Changes to an antibody Fv against an HPr domain

The target was the HPr domain of the multiphosphoryl transfer protein from Haemophilus influenzae.

Target sequence: AIEAVFVIKNEQGLHARPSAILVNEVKKYNASVAVQNLDRNSQLVSAKSLMKIVALGVVKGTRLRFVATGEEAQQAIDGIGAVIESGLGE

Starting Fv, with heavy (HC) and light (LC) chains each numbered sequentially: VH: QITLKESGPTLVKPTQTLTLTCTVSGFSLTSYGVHWIRQPPGKALEWLGVILTEDLTSYNAAFMSRLTITKDNSKNQVVLTMNNMDPVDTATYYCAREGNGIPALAYWGQGTLVTVSS VL: DIQMTQSPSSLSASVGDRVTITCKASQDISGLLAWYQQKPGKAPKLLIYDASTRATGVPDRFSGSGYGTDFTFTISSLQPEDIATYFCQQSRYSPWTFGQGTKLEIK

Here is the predicted structure of the unmutated complex.
């Protein structure tokens, strides 16, 4: 598996719209992706599940660990990083 | 009191398989992952990999073909297995845990020196 | 892999001096950088995480700064017990990588 940590910049955290953008990005890749809220030491949950991502309680400045496995794991990590750095539509 | 302690052989012959056990106390392996790091004598630290709470593993690609990390949550043990050891693998091996909410290694074992020679 | 390059590789300073060590990442790691102290025969000890936050129990003479690729570690007034090797480490991407270390001696 490949890991990366990204910091959420959205002023309102990962409410429904930025969470949906993140989920849609993850779904582009032939990879299994898990996500963890490091600040809360949450469980790793599927990054393809909108409900589980919203439930992570992500606020501005939260550090998220992504763990990607599969044929396109590196592409998934790169894509996730790009959409987070672009502000997830905000 | 969070502790980690490495145990296993201190001398291994070339081509043999190294097995090291990290025994942890003061936290649950269901709540925190454990990293393995090594340090050849007089050289920089090298990250080997991690086993996370859901048994997901991430390995340094340089070692990936011969490295396996497993764990037993009920025994508080994390096991490093490294095949085909070579004299260049001589190093002090550490297990370590991240700080709570901190992506950095806040807790380290004392380390165990493994020498690989004929 | 992200290469971490420290400067200098060694330095010698007097008690009371301000000591500065730098660390450069080969690509952007945001603020996901830690500093460790390692004394001979001992495991590393975490001093600074997130580039600038002191770990619990670490004296305030130790500080860090930086963001992106360029990071600085400072000891504001060197004490005899600060003789050690100091390492930076990035945790943004696997594999986690360490700098080659800076050996600090008291002259």
């Amino acid at each position: 598996a490949i890991e990366a940590v990204f910091v959420i910049k959205n002023e309102q955290g990962l409410h429904a719209r930025p969470s949906a953008i993140l989920v849609n990005e993850v779904k582009k890749y032939n990879a299994s992706v898990a996500v963890q809220n490091l600040d809360r030491n949450s469980q790793l949950v599927s990054a393809k599940s909108l409900m589980k991502i919203v439930a992570l309680g992500v606020v501005k400045g939260t550090r998220l660990r992504f763990v990607a496995t599969g044929e396109e794991a590196q592409q998934a990590i790169d894509g996730i990083g790009a959409v987070i750095e672009s502000g997830l539509g905000e | 009191q969070i502790t980690l302690k490495e145990s296993g052989p201190t001398l291994v012959k070339p081509t043999q398989t190294l097995t090291l056990t990290c025994t942890v106390s003061g936290f649950s392996l269901t709540s925190y992952g454990v990293h393995w790091i090594r340090q050849p004598p007089g050289k920089a630290l090298e990250w080997l990999g991690v086993i996370l709470t859901e048994d997901l593993t991430s390995y340094n690609a340089a070692f990936m073909s011969r490295l396996t990390i497993t764990k037993d949550n009920s025994k508080n043990q994390v096991v490093l297995t490294m095949n085909n050891m070579d004299p260049v693998d001589t190093a002090t091996y550490y297990c370590a845990r991240e700080g709570n909410g901190i992506p950095a290694l806040a807790y380290w074992g004392q380390g165990t020196l493994v020498t690989v020679s004929s | 892999d992200i290469q971490m390059t420290q400067s200098p590789s060694s330095l010698s300073a007097s008690v009371g001096d301000r000591v500065t060590i730098t660390c450069k990442a080969s690509q952007d790691i945001s603020g996901l950088l830690a500093w460790y102290q390692q004394k001979p025969g001992k495991a590393p000890k975490l001093l600074i995480y997130d580039a600038s936050t002191r770990a619990t129990g670490v004296p305030d003479r130790f500080s860090g700064s930086g963001y992106g690729t360029d990071f600085t570690f400072t000891i504001s007034s060197l004490q005899p017990e600060d003789i050690a090797t100091y390492f930076c480490q990035q945790s943004r991407y696997s594999p986690w990588t360490f700098g080659q270390g800076t050996k600090l001696e008291i002259k």

All structures and binding effects were computed, not measured.

The first candidate, LC D50E/Y93N, had a strongly unfavorable predicted effect on binding. In the starting baseline, LC D50 formed a salt bridge with target R63, and the LC Y93 ring lay against target A4, F6 and I77. The candidate could not be placed reliably on the target. A longer acid may have fitted the bridge poorly, and asparagine could hardly replace an aromatic surface, but neither change was tested alone.

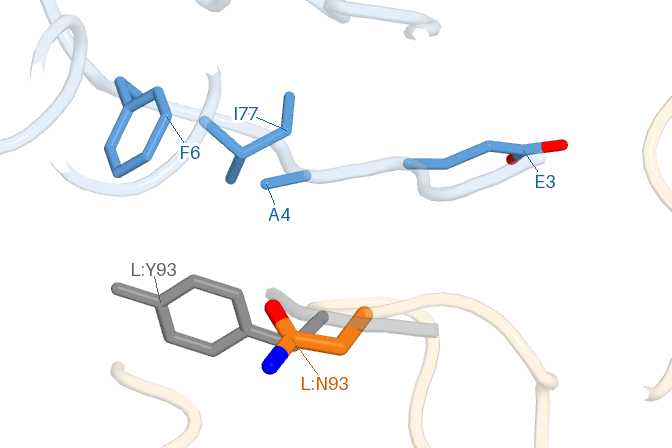
LC Y93N with target E3, A4, F6 and I77, showing the old side chain in gray, the new one in orange and target residues in blue. The close-ups each come from a single predicted structure, whose polar contacts are dashed; a bond that most other predictions lack is treated as absent in the text.

The HC T57K candidate was predicted to bind about as well as the baseline and was not kept. HC T57 had made a backbone-to-backbone hydrogen bond with target A1, whereas lysine only grazed that residue. The bond therefore seemed dispensable, although new packing by HC L52 and L56 may have compensated.

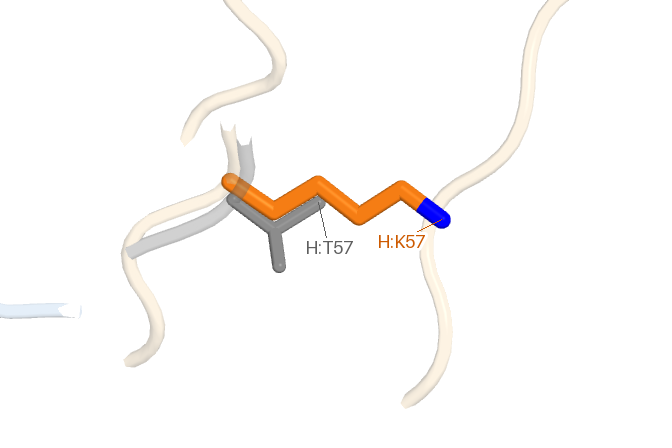
HC T57K, with no target residue near enough to draw.

HC N100D/P103T left the modelled hold on the target essentially as it was, and the baseline stood. HC position 100 hardly reached target N41 as either amide or acid. HC P103 had rested against target L38 and R63, and threonine kept only the L38 contact, at no evident cost.

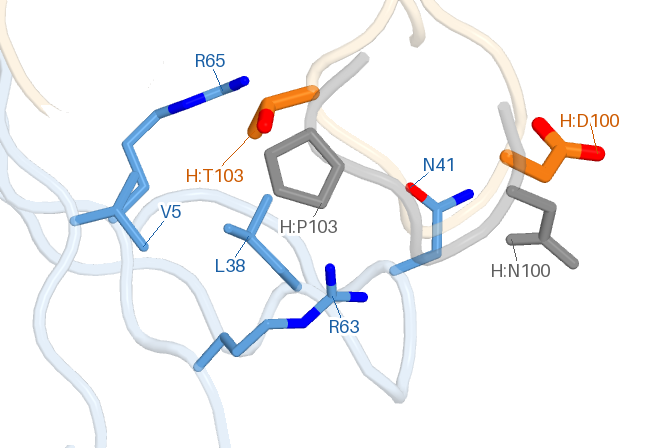
HC N100D/P103T with target V5, L38, N41, R63 and R65.

With LC Y93T/W96Y in the sequence, predicted affinity was far lower, and the pair was dropped. LC T93 still touched target A4 and hydrogen-bonded to the E3 backbone, but lacked the tyrosine's reach to F6 and I77. LC Y96 hydrogen-bonded to target E3, which tryptophan had only brushed. The new polar contacts apparently could not replace aromatic packing, though bonds to target R63 and E85 also disappeared elsewhere and the two changes were not separated.

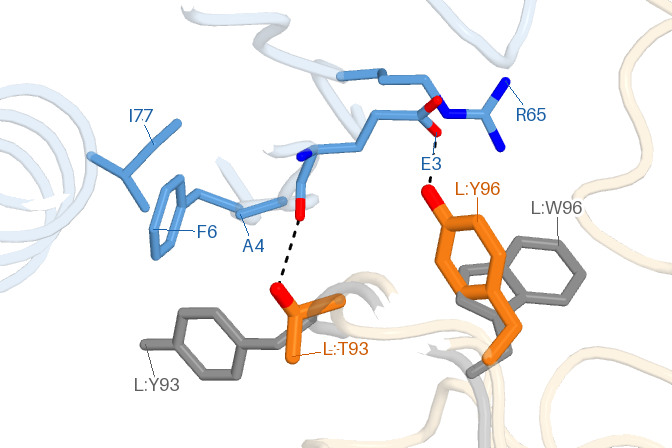
LC Y93T/W96Y with target E3, A4, F6, R65 and I77.

HC N100D/LC S94T had a slightly favorable computed effect and became the baseline. LC T94 preserved serine's packing and backbone hydrogen bonds with target E3, while HC D100 stayed at the fringe of target N41. Elsewhere, the HC G101 backbone gained a bond to target N41. Threonine's preference for extended backbones may have suited pairing with a target strand, but neither change could be credited alone.

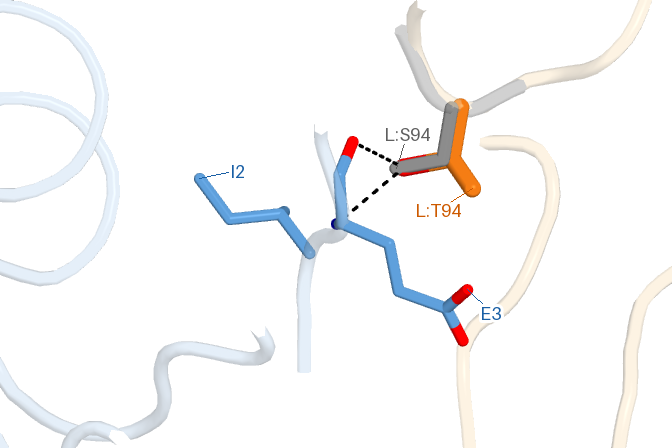
LC S94T with target I2 and E3.

The HC T57K/I102Y candidate was a slightly better predicted binder than the baseline, and both changes were carried forward. This time HC K57 retained the backbone bond to target A1, while HC position 102 made no lasting contact before or after. HC L56 gained packing against target V67, and HC L52 shifted from target V67 to L44. The changed residues' own contacts did not explain the gain.

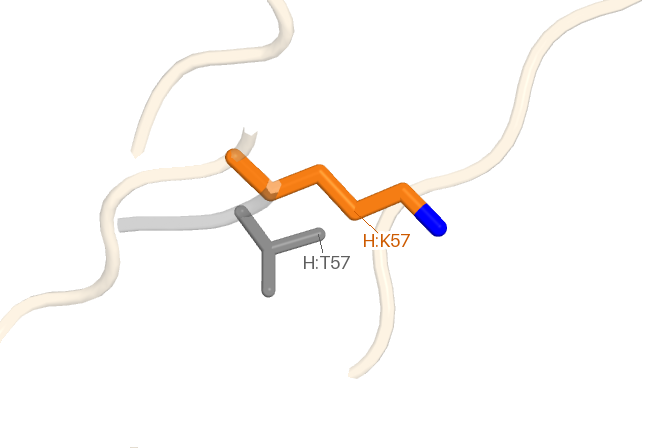
HC T57K, with no target residue within drawing range.

HC L56V/P103T left the predicted grip about the same and was set aside. The shorter HC V56 largely gave up leucine's contact with target V67, while HC T103 met target L38 as proline had. Close packing from HC position 56 thus appeared optional in this setting.

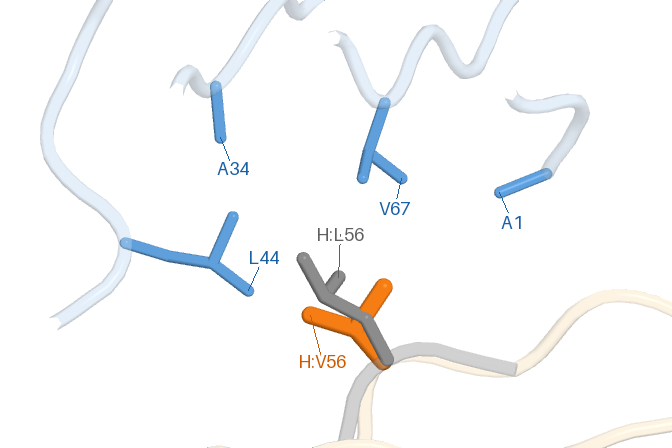
HC L56V with target A1, A34, L44 and V67.

Once HC S31H was introduced, expected affinity was about unchanged, so serine stayed. The HC S31 backbone had hydrogen-bonded to target N41, while histidine merely skimmed N41 and Q43. HC Y32 picked up a bond to target N41 instead, suggesting that contacts with this target loop were interchangeable.

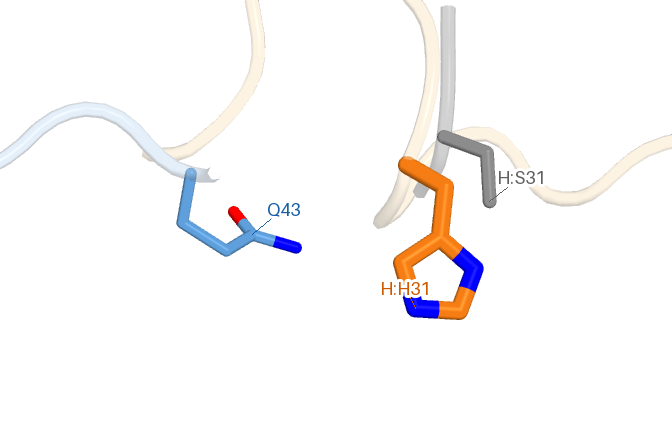
HC S31H with target Q43.

HC P103T on its own had no appreciable predicted effect and was not adopted. Threonine again took over proline's packing against target L38. Together with the two earlier pairs containing this change, that suggested either compact side chain could cover the leucine.

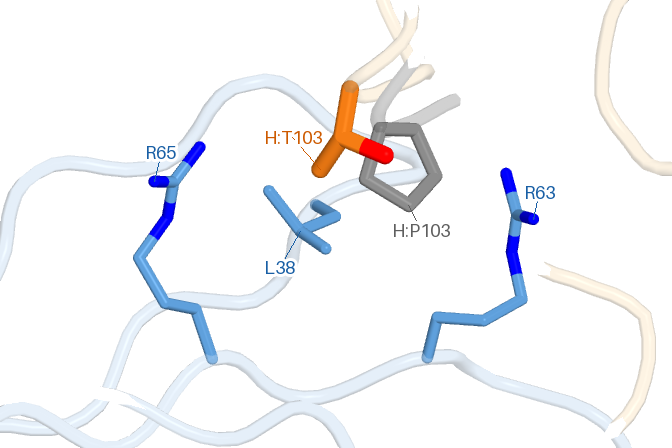
HC P103T with target L38, R63 and R65.

The LC R92M/T94F candidate was modelled as a far worse binder than the baseline and was discarded. LC R92 had hydrogen-bonded to the target V5 backbone, leaned on F6 and paired with E85, while LC T94 had held the target E3 backbone. No dependable binding arrangement emerged afterward. Methionine removed a charge, and phenylalanine put a bulky ring in place of a small hydroxyl-bearing group, so either might have disturbed the pairing along this strand.

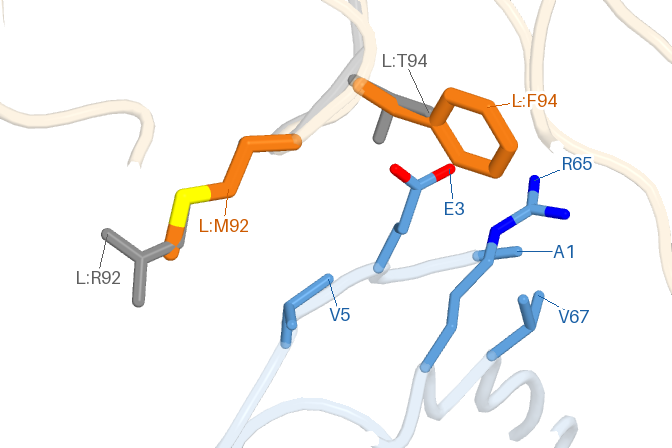
LC R92M/T94F with target A1, E3, V5, R65 and V67, the old binder overlaid on the new pose.

LC R92K left the computed hold much as before, and arginine was retained. Lysine kept the backbone-to-backbone bond with target V5 and the packing against F6, but lost the additional bond to V5 and the salt bridge with E85. That bridge to the target helix therefore looked unnecessary.

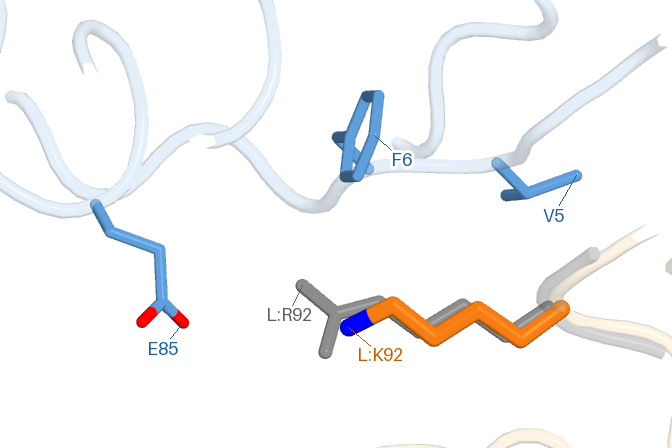
LC R92K with target V5, F6 and E85.

With HC E98Q/LC T94S in place, predicted affinity fell sharply, and the baseline stood. HC E98 had formed a salt bridge with target R65, and LC T94 had bonded to target E3. The candidate's placement was too uncertain to assign contacts. Since serine had made the same contacts at LC position 94 in the starting design, losing the charge opposite target R65 was the likelier cause, though it was not isolated.

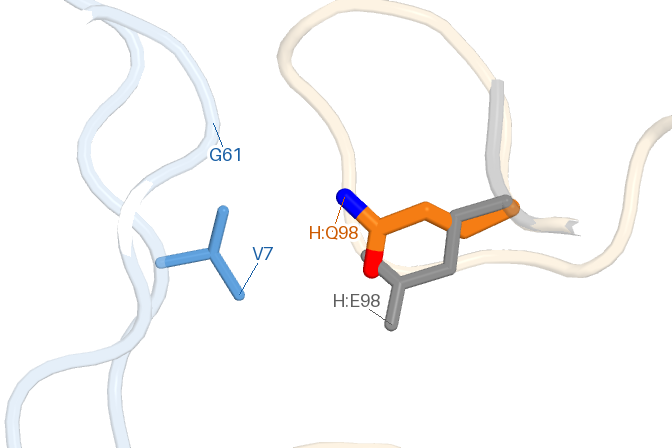
HC E98Q with target V7 and G61, the old binder overlaid on the new pose.

HC S58Y/LC R92W had a strongly unfavorable computed effect and was rejected. HC S58 had hydrogen-bonded to target A1 and E3, and LC R92 had engaged target V5, F6 and E85. The new complex had no trustworthy geometry. Large rings at two points along the same target segment may have crowded it, but the share of each remained unknown.

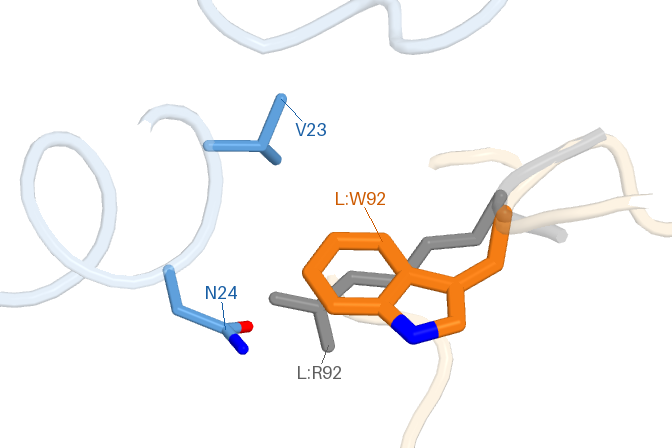
LC R92W with target V23 and N24, the old binder overlaid on the new pose.

The HC S58V candidate was a better predicted binder than the baseline and replaced it. Valine gave up serine's hydrogen bonds to target A1 and E3 and instead nestled against A1, I2 and E3. Exposed hydrogen bonds compete with water, so a compact nonpolar contact plausibly served this end of the target better. HC L52 and P103 also gained packing against target R65 and V5, respectively, while HC K57 lost its backbone bond to target A1.

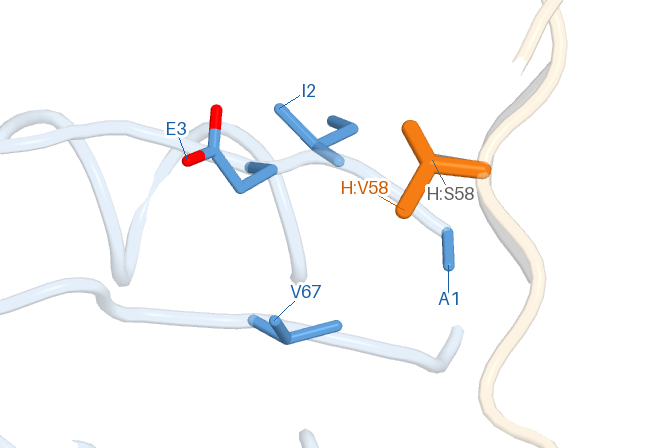
HC S58V with target A1, I2, E3 and V67.

HC L52R tightened the modelled hold and joined the baseline. Arginine kept leucine's packing against target L44 and R65 and added a salt bridge with target E3. Its long aliphatic stem apparently stood in for leucine while its charged tip reached the acid. That gain seemed to outweigh both the nearby positive charge of target R65 and the contacts lost elsewhere, with target N41, V5 and I77.

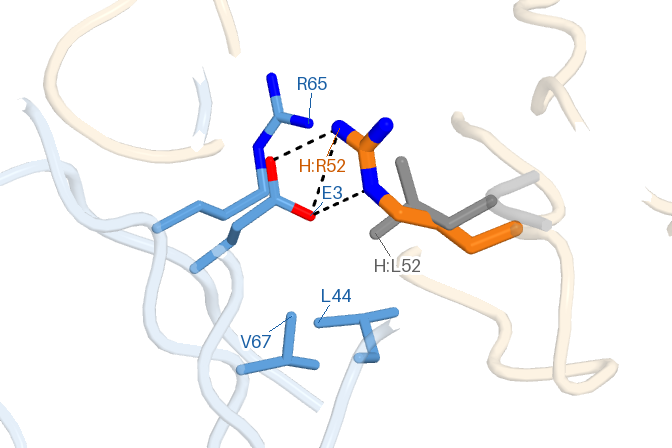
HC L52R with target E3, L44, R65 and V67.

After HC V58I, expected affinity was essentially unchanged, and valine stayed. Isoleucine still lay against target A1 and I2 but traded contact with E3 for V67. The site seemed to accept either branched hydrophobic residue, with no reward for the extra carbon.

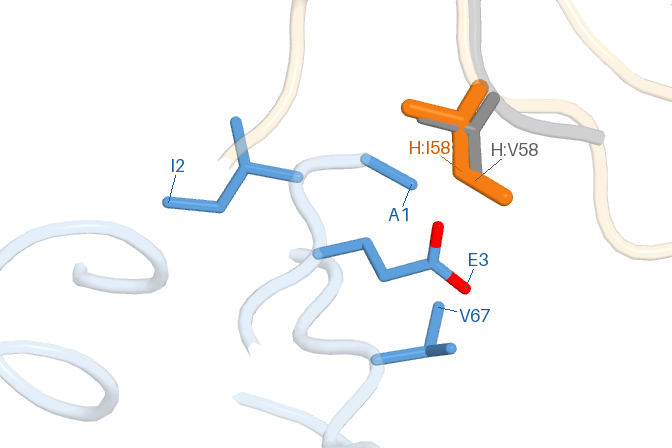
HC V58I with target A1, I2, E3 and V67.

HC Y32T/LC T94Y had a severely unfavorable predicted effect and was not kept. HC Y32 had only a glancing contact with target N41, whereas LC T94 was hydrogen-bonded and packed against target E3. The candidate found no convincing position on the target. As with the earlier phenylalanine, a ring at LC position 94 may have obstructed backbone pairing, although both aromatic changes came with a second change.

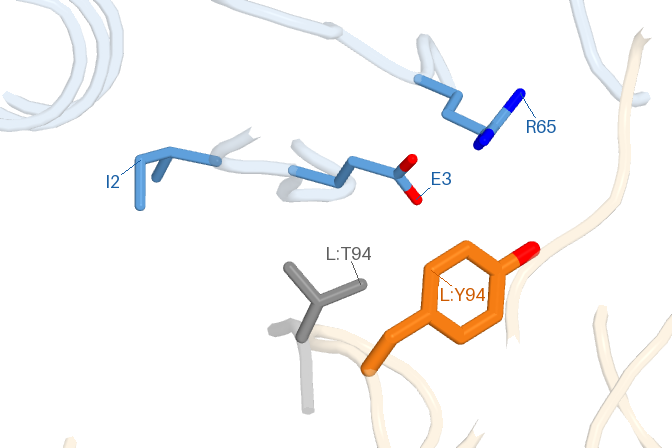
LC T94Y with target I2, E3 and R65.

The best design overall carried HC L52R/T57K/S58V/N100D/I102Y and LC S94T. It was predicted to bind far better than the start, and its interface was modelled with confidence.

Final sequence: VH: QITLKESGPTLVKPTQTLTLTCTVSGFSLTSYGVHWIRQPPGKALEWLGVIRTEDLKVYNAAFMSRLTITKDNSKNQVVLTMNNMDPVDTATYYCAREGDGYPALAYWGQGTLVTVSS VL: DIQMTQSPSSLSASVGDRVTITCKASQDISGLLAWYQQKPGKAPKLLIYDASTRATGVPDRFSGSGYGTDFTFTISSLQPEDIATYFCQQSRYTPWTFGQGTKLEIK

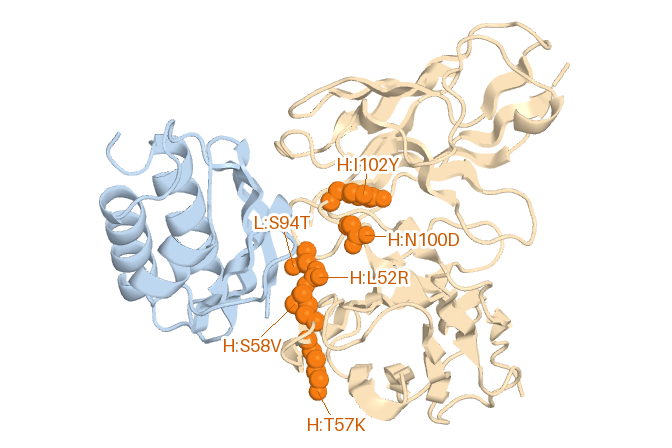
The whole final complex, with the target in pale blue, the binder in pale orange and side chains that differ from the start as orange spheres.

Taken together, the predictions favored a binder whose third LC hypervariable loop paired with the target strand from E3 to F6. That meant arginine or lysine at LC 92, tyrosine at LC 93 over target A4 and F6, and a small hydroxyl-bearing residue, threonine or serine, at LC 94. They also favored retaining the acids LC D50 and HC E98 opposite target R63 and R65. The clearest individual gains came from a branched hydrophobic residue at HC 58, against target A1 and I2, and from arginine at HC 52, which added a salt bridge to target E3 without sacrificing packing.

The changes tried at HC 31, 56 and 103 mattered little, and contacts with target I77 and E85 appeared expendable. The predictions argued against aromatic bulk at LC 92, LC 94 or HC 58, removing the LC Y93 ring, lengthening LC D50 and neutralizing HC E98, with each of these warnings inferred from paired changes.